# Editing a minibinder against a plant diphosphoinositol-polyphosphate diphosphatase

A phenylalanine stands out from a short helix on this target, a diphosphoinositol-polyphosphate diphosphatase from flowering plants. Beside it runs an exposed strand edge, and beyond that lies a helix carrying an arginine and a tyrosine. All structures and outcomes here are a model's predictions, plausible but untested by experiment.

Target sequence: MVDYGVFRSGFPDSPNFPFLKTLGLRSIIYLCPEPYPEANMKFLNANGIRLFQFGIEGSKEPFVNIPEDLIRDALKLVLDARNRPLLIHCKRGKHRTGCLVGCLRKLQNWCLSTIFDEYLRYAADKARVADQRFMEQFDISSLKQLPSSFSYSNS

Starting binder, 65 residues: MEKKEYRFNENTVVRMPRRYNDKGEIIVDIFVRTDDGPELRISYLFLSEEALERLEERIEEISEQ

The predicted pose of the binder on its target:
């Protein structure tokens, strides 16, 4: 695998497009239910960038409901090197993006305190307990499970 | 930690400071500021330093006028 990046951000706007082009993105994971804006779609199409949309509703505590299955499906795309370099964003790049990234770090065997420190670096005073609880409770066992021919890399 | 700033084009300045976390892993934030809008923060989640250097070179090549 070539060293291809995974990026996260807030919502890119058209003045950002010239810079985004330099990242050489193959795909974007968009975590909002709203249609991707027309200007942004035109930019993606002109540059051969695939959009993967996972419609996770933005909401406030206590009514936060983060669909574990959608996060799991999005993680599978991140783990597939053919989709990289890729950019993950939602509306502000904090909550829904933070949940996906936190679960990725869990797969990377980061301890929860380090995962939460990263989440808080972006969410800051907007941090939500529900997001942190989601990351803590997220089950990674099915994503770490490989066919038996891969499961004992101790060889 | 040396901060790099680039005049990317007439309307855009890009900053790319390098930092490392307690595990020695690189933390790279790219701050993209346009004259008429809020700053966009783009962060690498896991890249090698070699990949970062290649990206910096590409930005530098494109940014000169």
């Amino acid at each position: 695998m070539v060293d291809y990046g995974v990026f996260r951000s807030g919502f890119p706007d058209s003045p950002n497009f010239p810079f985004l082009k330099t990242l050489g993105l193959r795909s974007i994971i968009y975590l909002c239910p709203e249609p991707y804006p027309e200007a942004n779609m035109k930019f993606l199409n002109a540059n051969g960038i695939r959009l993967f949309q996972f419609g996770i509703e933005g909401s406030k505590e206590p009514f936060v409901n983060i669909p574990e299955d959608l996060i799991r499906d999005a993680l599978k795309l991140v783990l597939d090197a053919r989709n990289r370099p890729l950019l993950i964003h939602c509306k502000r790049g904090k909550h829904r993006t933070g949940c996906l990234v936190g679960c990725l770090r869990k797969l990377q065997n980061w301890c929860l305190s380090t995962i939460f420190d990263e989440y808080l670096r972006y969410a800051a005073d907007k941090a939500r307990v529900a997001d942190q609880r989601f990351m803590e409770q997220f089950d990674i066992s099915s994503l770490k499970q490989l066919p038996s021919s891969f499961s004992y890399s101790n060889s | 930690m040396e901060k790099k700033e680039y005049r990317f084009n007439e309307n855009t300045v890009v900053r790319m400071p390098r930092r490392y976390n307690d595990k020695g892993e690189i933390i790279v934030d790219i701050f993209v500021r346009t004259d008429d809008g809020p700053e966009l923060r783009i962060s690498y989640l896991f890249l090698s330093e070699e990949a970062l250097e290649r990206l910096e070179e590409r930005i530098e090549e494109i940014s000169e006028q």

The phenylalanine is the target's F19, surrounded at the start by binder residues F8, V14, I30, V32, I42 and I59. The binder's fifth strand pairs with the target's edge, through backbone hydrogen bonds from S43 to target R8 and from L45 to target V6. Every edit is to the binder, and each trial is compared with the incumbent, the best design so far.

## Trial 1: R41Q, Y44W, R58Q

With R41Q, Y44W and R58Q, the binder is predicted to hold the target less well. Q41 relieves a like-charge encounter with target R121, and W44 still lies against target F7. On the binder's helix, however, Q58 loses the arginine's hydrogen bond to the backbone of target T22, which may outweigh that relief. The starting design stays.

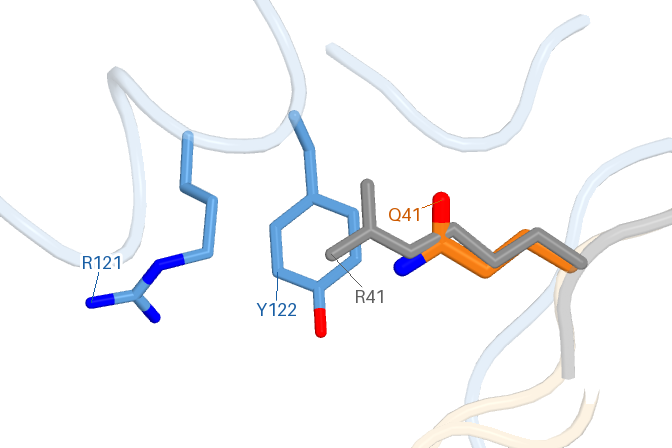
R41Q beside target R121 and Y122, with the old side chain gray, the new one orange and target residues blue. Dashes in these pictures mark polar contacts in a single prediction; the text counts only contacts that most of the models share.

## Trial 2: F8L, L45I, Q65N

The binder is changed by F8L, L45I and Q65N, and what follows is a large predicted impairment. The model can no longer place it reliably. F8 had covered target P18, F19 and T22, while L45 sat against target V6, R8 and V101. A smaller side chain at 8 or a β-branched one at 45 could spoil the fit; Q65 had no lasting contact to lose.

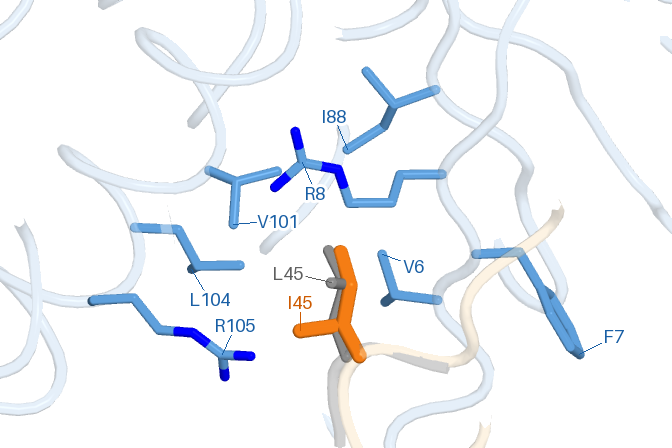
L45I among target V6, R8 and V101.

## Trial 3: I30L, L40F, Y44F

Per the model, I30L, L40F and Y44F probably lower affinity. L30 keeps target F19, F40 adds target S9 and L20 to the leucine's partners, and F44 reaches target Y4 as well as F7. The broader contacts do not explain the loss.

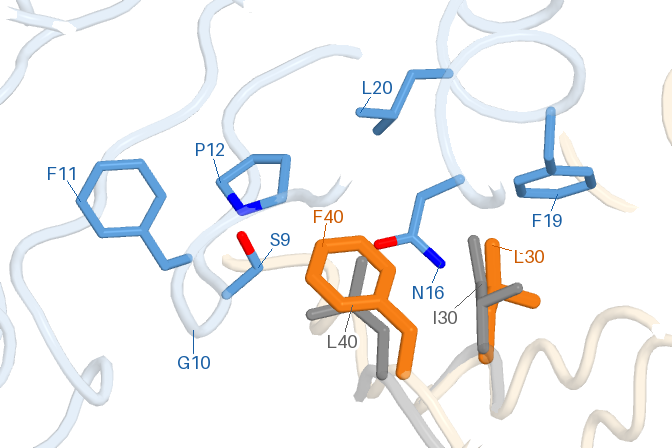
L40F and I30L near target P12, N16, F19 and L20.

## Trial 4: V32Y, L40N, L45W

The V32Y, L40N, L45W variant is predicted to be a much weaker binder than the incumbent. No dependable docking emerges. Bulky rings may crowd the places V32 and L45 held against target F19 and V6, and asparagine is a polar substitute for a leucine lying over target G10, P12 and N16.

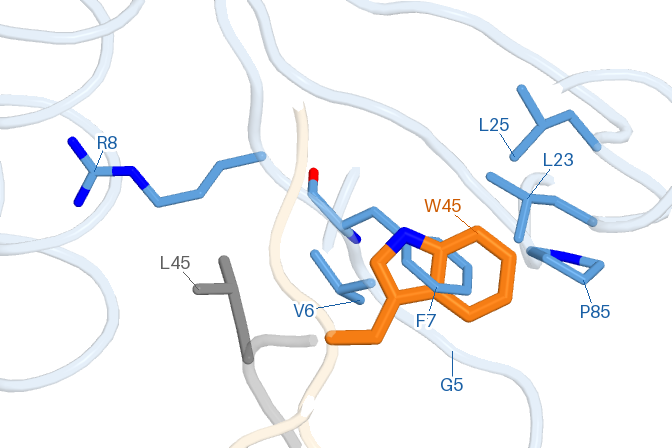
L45W laid onto the earlier design's pose, near target V6, F7 and R8.

## Trial 5: G37H, S43A, L47K

With G37H, S43A and L47K, the binder is predicted to hold the target far better. H37 gives an idle loop position a ring against target D13 and P15, and binder T34 gains a hydrogen bond to that proline's backbone. A43 keeps the strand pairing with target R8 but gives up serine's hydrogen bond to target Y122, which now bonds to binder D29. K47 drops leucine's contact with target G5, and binder R41 no longer sits close to target R121.

The loop contact and the exchange of partners at Y122 are both plausible causes, and this trial cannot separate them. All three edits enter the new incumbent.

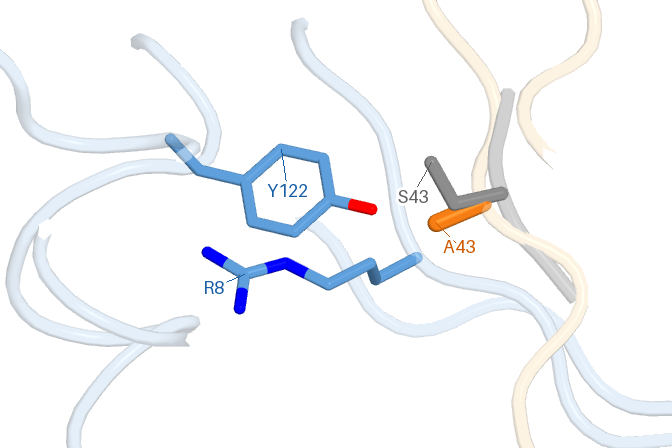
S43A beside target R8 and Y122.

## Trial 6: E25D, L40Q, Y44S

The edits are E25D, L40Q and Y44S, and the computed consequence is severe impairment. The binder's position becomes uncertain. E25 had only grazed target W110, while Y44 bonded to target D3 and rested on F7. As in trial 4, an amide replaces L40, suggesting that the surface around target P12 prefers a nonpolar partner.

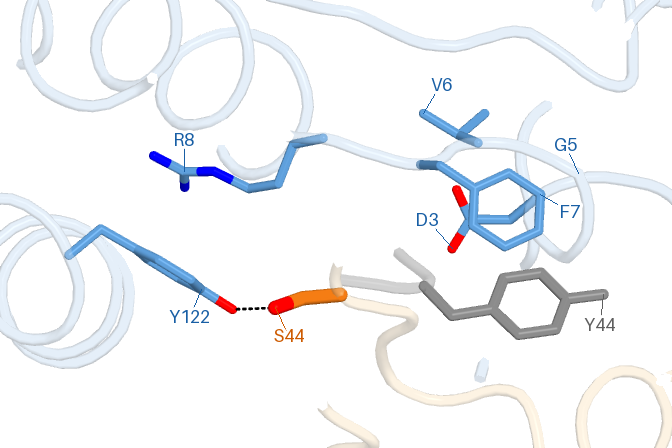
Y44S near target D3 and F7.

## Trial 7: F8I, N9D, S48L

According to the model, F8I, N9D and S48L probably reduce affinity. I8 loses the ring's hold on target P18, F19 and T22. Position 9 still only brushes target P18 and position 48 stays out of contact, so the missing phenylalanine is the likeliest cause.

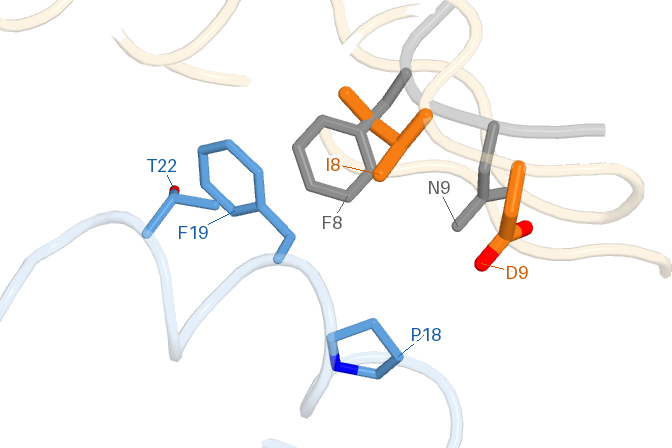
F8I and N9D near target P18, F19 and T22.

## Trial 8: D29K, F46M, I59V

The D29K, F46M, I59V variant is expected to bind far more weakly than the incumbent. K29 loses the hydrogen bond to target Y122 and brings a positive charge up to target R121. In the incumbent, F46 pairs with the backbone of target V6 and touches Q108 and Y152, whereas M46 merely skims the target's N-terminal stretch. V59 retains target F19, so the first two edits look more costly.

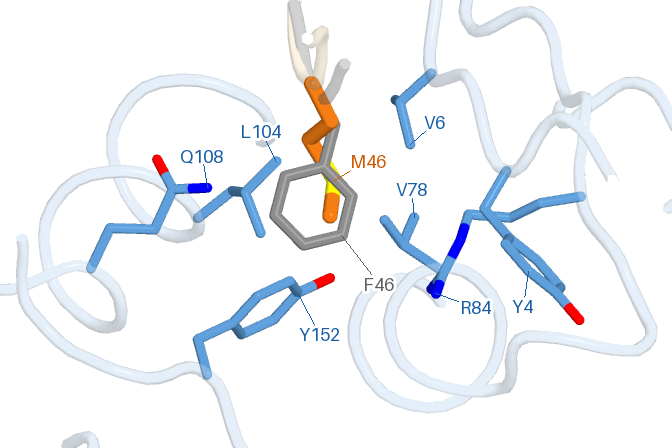
F46M near target V6, Q108 and Y152.

## Trial 9: L40A, I42R, F46H

With L40A, I42R and F46H, predicted binding is much poorer. The model finds no convincing complex. I42 had nestled among target F7, S9, F19 and L23, a largely greasy spot ill suited to a charge. A40 offers less cover for target P12, and H46 puts a more polar ring by target V6, so all three may contribute.

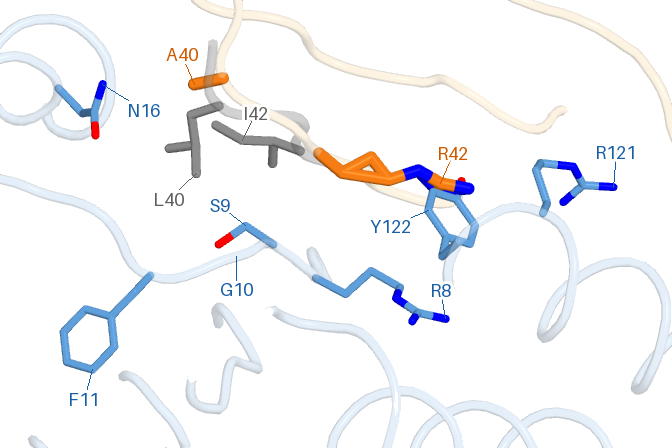
I42R and L40A laid onto the earlier design's pose, near target S9, G10 and N16.

## Trial 10: R19E, I42V, Y44A

The binder takes R19E, I42V and Y44A, and what follows is a predicted enhancement. Binder position 19, previously out of contact, now forms a salt bridge with target R121, as does binder D29. V42 keeps target F7 and S9 but lets go of F19 and L23. A44 still touches target F7, without the tyrosine's bond to D3.

The target's N-terminal stretch also changes partners: binder L45 loses its pairing with V6, while binder E25 gains a hydrogen bond to Y4. Binder T34 loses its bond to target P15. Charge complementarity is an attractive explanation for the net gain, though the smaller side chains may share the credit. This becomes the incumbent, with all three edits.

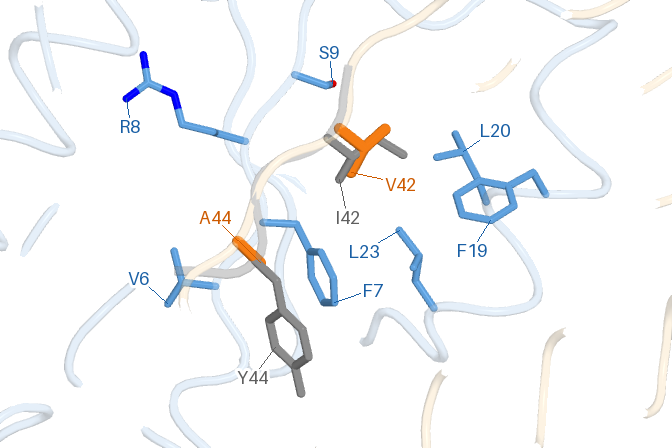
I42V and Y44A near target F7, S9, F19 and L23.

## Trial 11: V42D, R58Q, I62A

Per the model, V42D, R58Q and I62A probably cut affinity sharply. No reliable pose remains. D42 would put a carboxylate against target F7, presumably at a high cost in lost hydration. The two helix edits remove the side chains that bonded to and covered target T22.

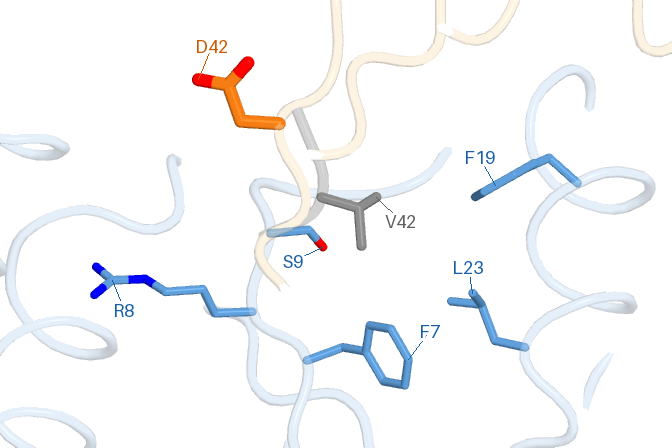
V42D laid onto the earlier design's pose, near target F7, S9 and F19.

## Trial 12: E19R, K23Y, F46L

The E19R, K23Y, F46L variant is a weaker predicted binder than the incumbent. Restoring the arginine turns attraction to target R121 into repulsion, and binder D29's salt bridge and E25's bond to target Y4 go too. Y23 finds target T114, while L46 trades target D3 and F7 for Y4. The result supports an acid at 19 without isolating it.

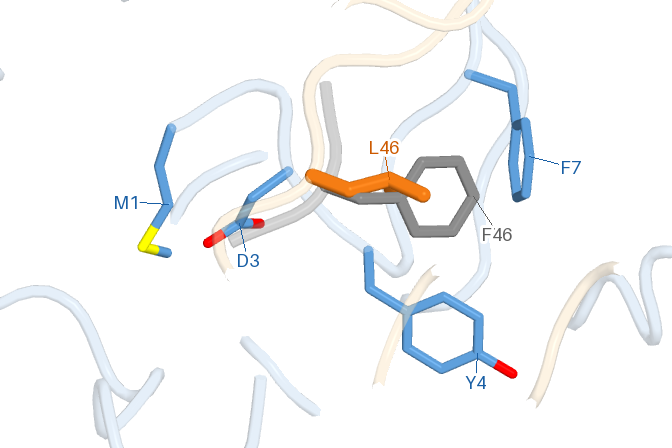
F46L near target D3, Y4 and F7.

## Trial 13: K23Q, K47A, L55F

With K23Q, K47A and L55F, the binder is expected to bind less well. Q23 loses a faint contact with target W110. K47 now lies along target D3 and Y4, and alanine keeps only Y4. On the binder's helix, F55 retains target L23 and reaches F7, but binder F46 loses F7, so the new ring may simply displace an existing one.

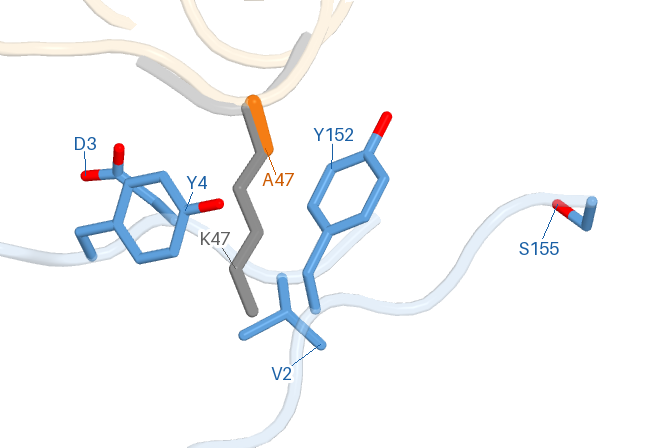
K47A near target D3 and Y4.

## Trial 14: E19D, R54M, L55N

E19D, R54M and L55N go in together, and a large impairment is predicted. D19 preserves the salt bridge to target R121, and position 54 is marginal before and after. N55 abandons target L23, and binder F46 again leaves target F7. Losing the nonpolar contact at 55 seems the best explanation.

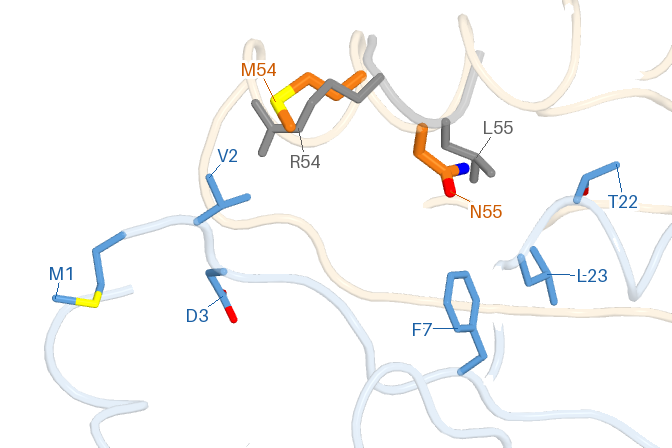
L55N and R54M near target V2, D3, F7 and L23.

## Trial 15: H37R, A43L, L55A

The model suggests that H37R, A43L and L55A greatly lower affinity. R37 gains a salt bridge with target D13, and L43 keeps its strand pairing while extending to target E118. A55, however, no longer reaches target L23, and binder F46 loses target F7. That echoes the previous trial, although leucine may also be too bulky at 43.

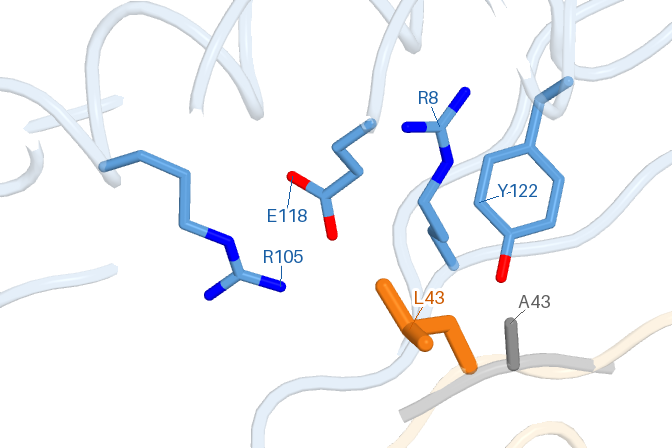
A43L among target R8, E118 and Y122.

## Trial 16: H37M, R41Y, K47L

The H37M, R41Y, K47L variant is computed to be far weaker than the incumbent. M37 keeps the histidine's partners. Y41 removes a like charge that is again close to target R121, and adds a backbone bond to target G10. L47 swaps target D3 and Y4 for F7, and binder E25 and L45 both lose Y4. Release of that tyrosine may be what matters.

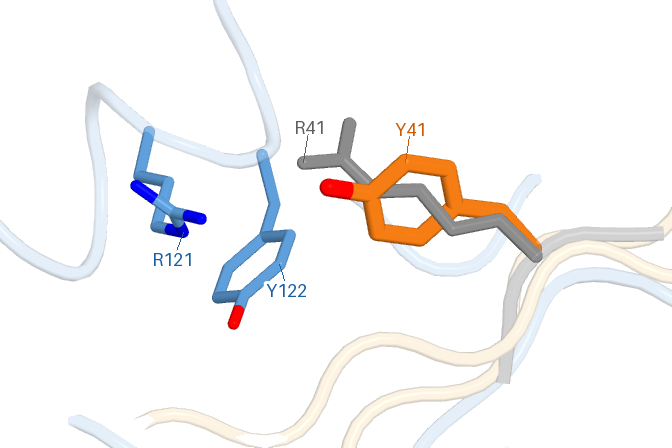
R41Y beside target R121 and Y122.

## Trial 17: L45F, F46D, I59Y

With L45F, F46D and I59Y, modelled binding is worse. F45 leaves target Y4 and W110 for a nonpolar recess by V6, V101 and L104, restoring the backbone pairing with V6. Y59 keeps target F19 and adds a hydrogen bond to T22. Against this, D46 loses target F7, binder E19 loses its salt bridge, and binder E25 loses target Y4. These losses apparently outweigh the gains.

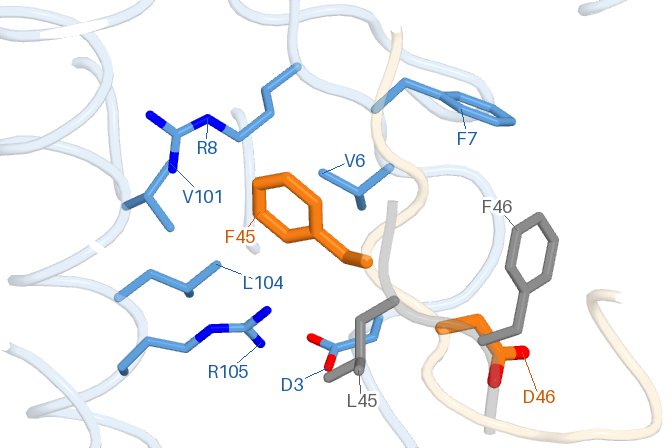
L45F and F46D near target V6, F7, V101 and L104.

## Trial 18: V14D, L40F, A51N

The binder is changed by V14D, L40F and A51N, and the prediction is impairment. D14 withdraws from target F19, plausibly because a charge suits that ring poorly. F40 again spreads further than leucine, but binder T34 and V42 lose target P15 and S9, respectively. N51 shifts from target D3 to Y4.

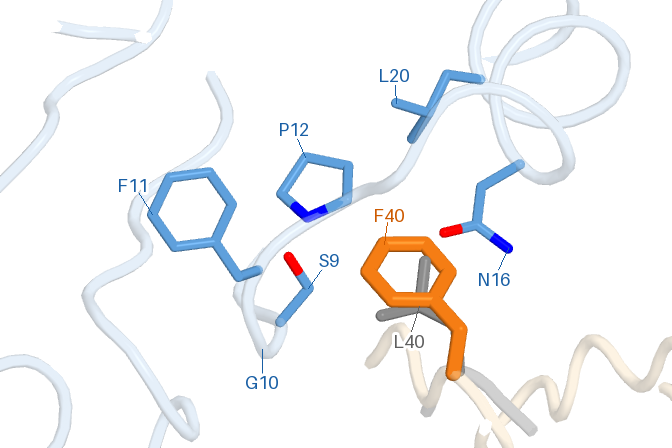
L40F among target S9, G10, F11, P12, N16 and L20.

## Trial 19: L40F, L45P, L55I

Per the model, L40F, L45P and L55I probably lower affinity a great deal. F40 gains target S9 and L20 but loses G10. P45 exchanges target Y4 and W110 for R105, and proline, lacking a backbone NH, tends to disrupt strands. I55 moves from target L23 to F7, and binder E25 loses target Y4. No single edit can be blamed.

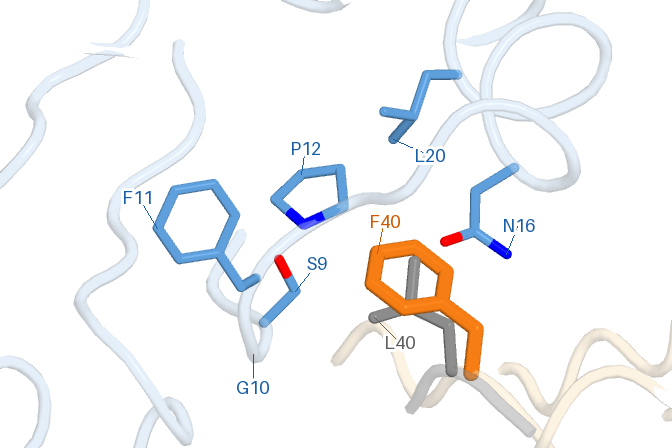
L40F near target S9, P12, N16 and L20.

## What this target wants

The best design is that of trial 10, carrying R19E, G37H, I42V, S43A, Y44A and L47K. It is predicted to bind far better than the start, with a confidently modelled interface.

Final sequence: MEKKEYRFNENTVVRMPREYNDKGEIIVDIFVRTDDHPELRVAALFKSEEALERLEERIEEISEQ

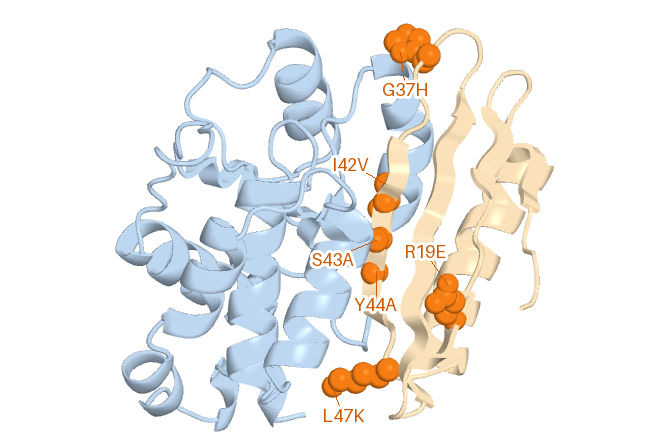
The final complex, with the target pale blue, the binder pale orange and side chains that differ from the start as orange spheres.

Because edits always came in groups, the preferences at single positions are inferences. The predictions favor nonpolar cover for target F19 from binder F8, V14, I30, V32 and I59, with L55 against target L23 and R58 and I62 at target T22. Along the target's strand edge they favor leucine at binder position 40, a compact hydrophobic residue at 42, and alanines at 43 and 44, with 43 pairing to the backbone of target R8.

Around this core, the predictions favor acids at binder positions 19 and 29, facing target R121 and Y122, and histidine at 37 against target D13 and P15. Binder E25, L45, F46 and K47 together hold the target's D3, Y4 and F7.

The changes to avoid are charges at binder positions 14 and 42, polar residues at 40, positive charges at 19 and 29, and replacement of F8 or L55. Extra contact alone is a poor guide: every variant with phenylalanine at 40 touches more of the target there, yet each is predicted to bind worse.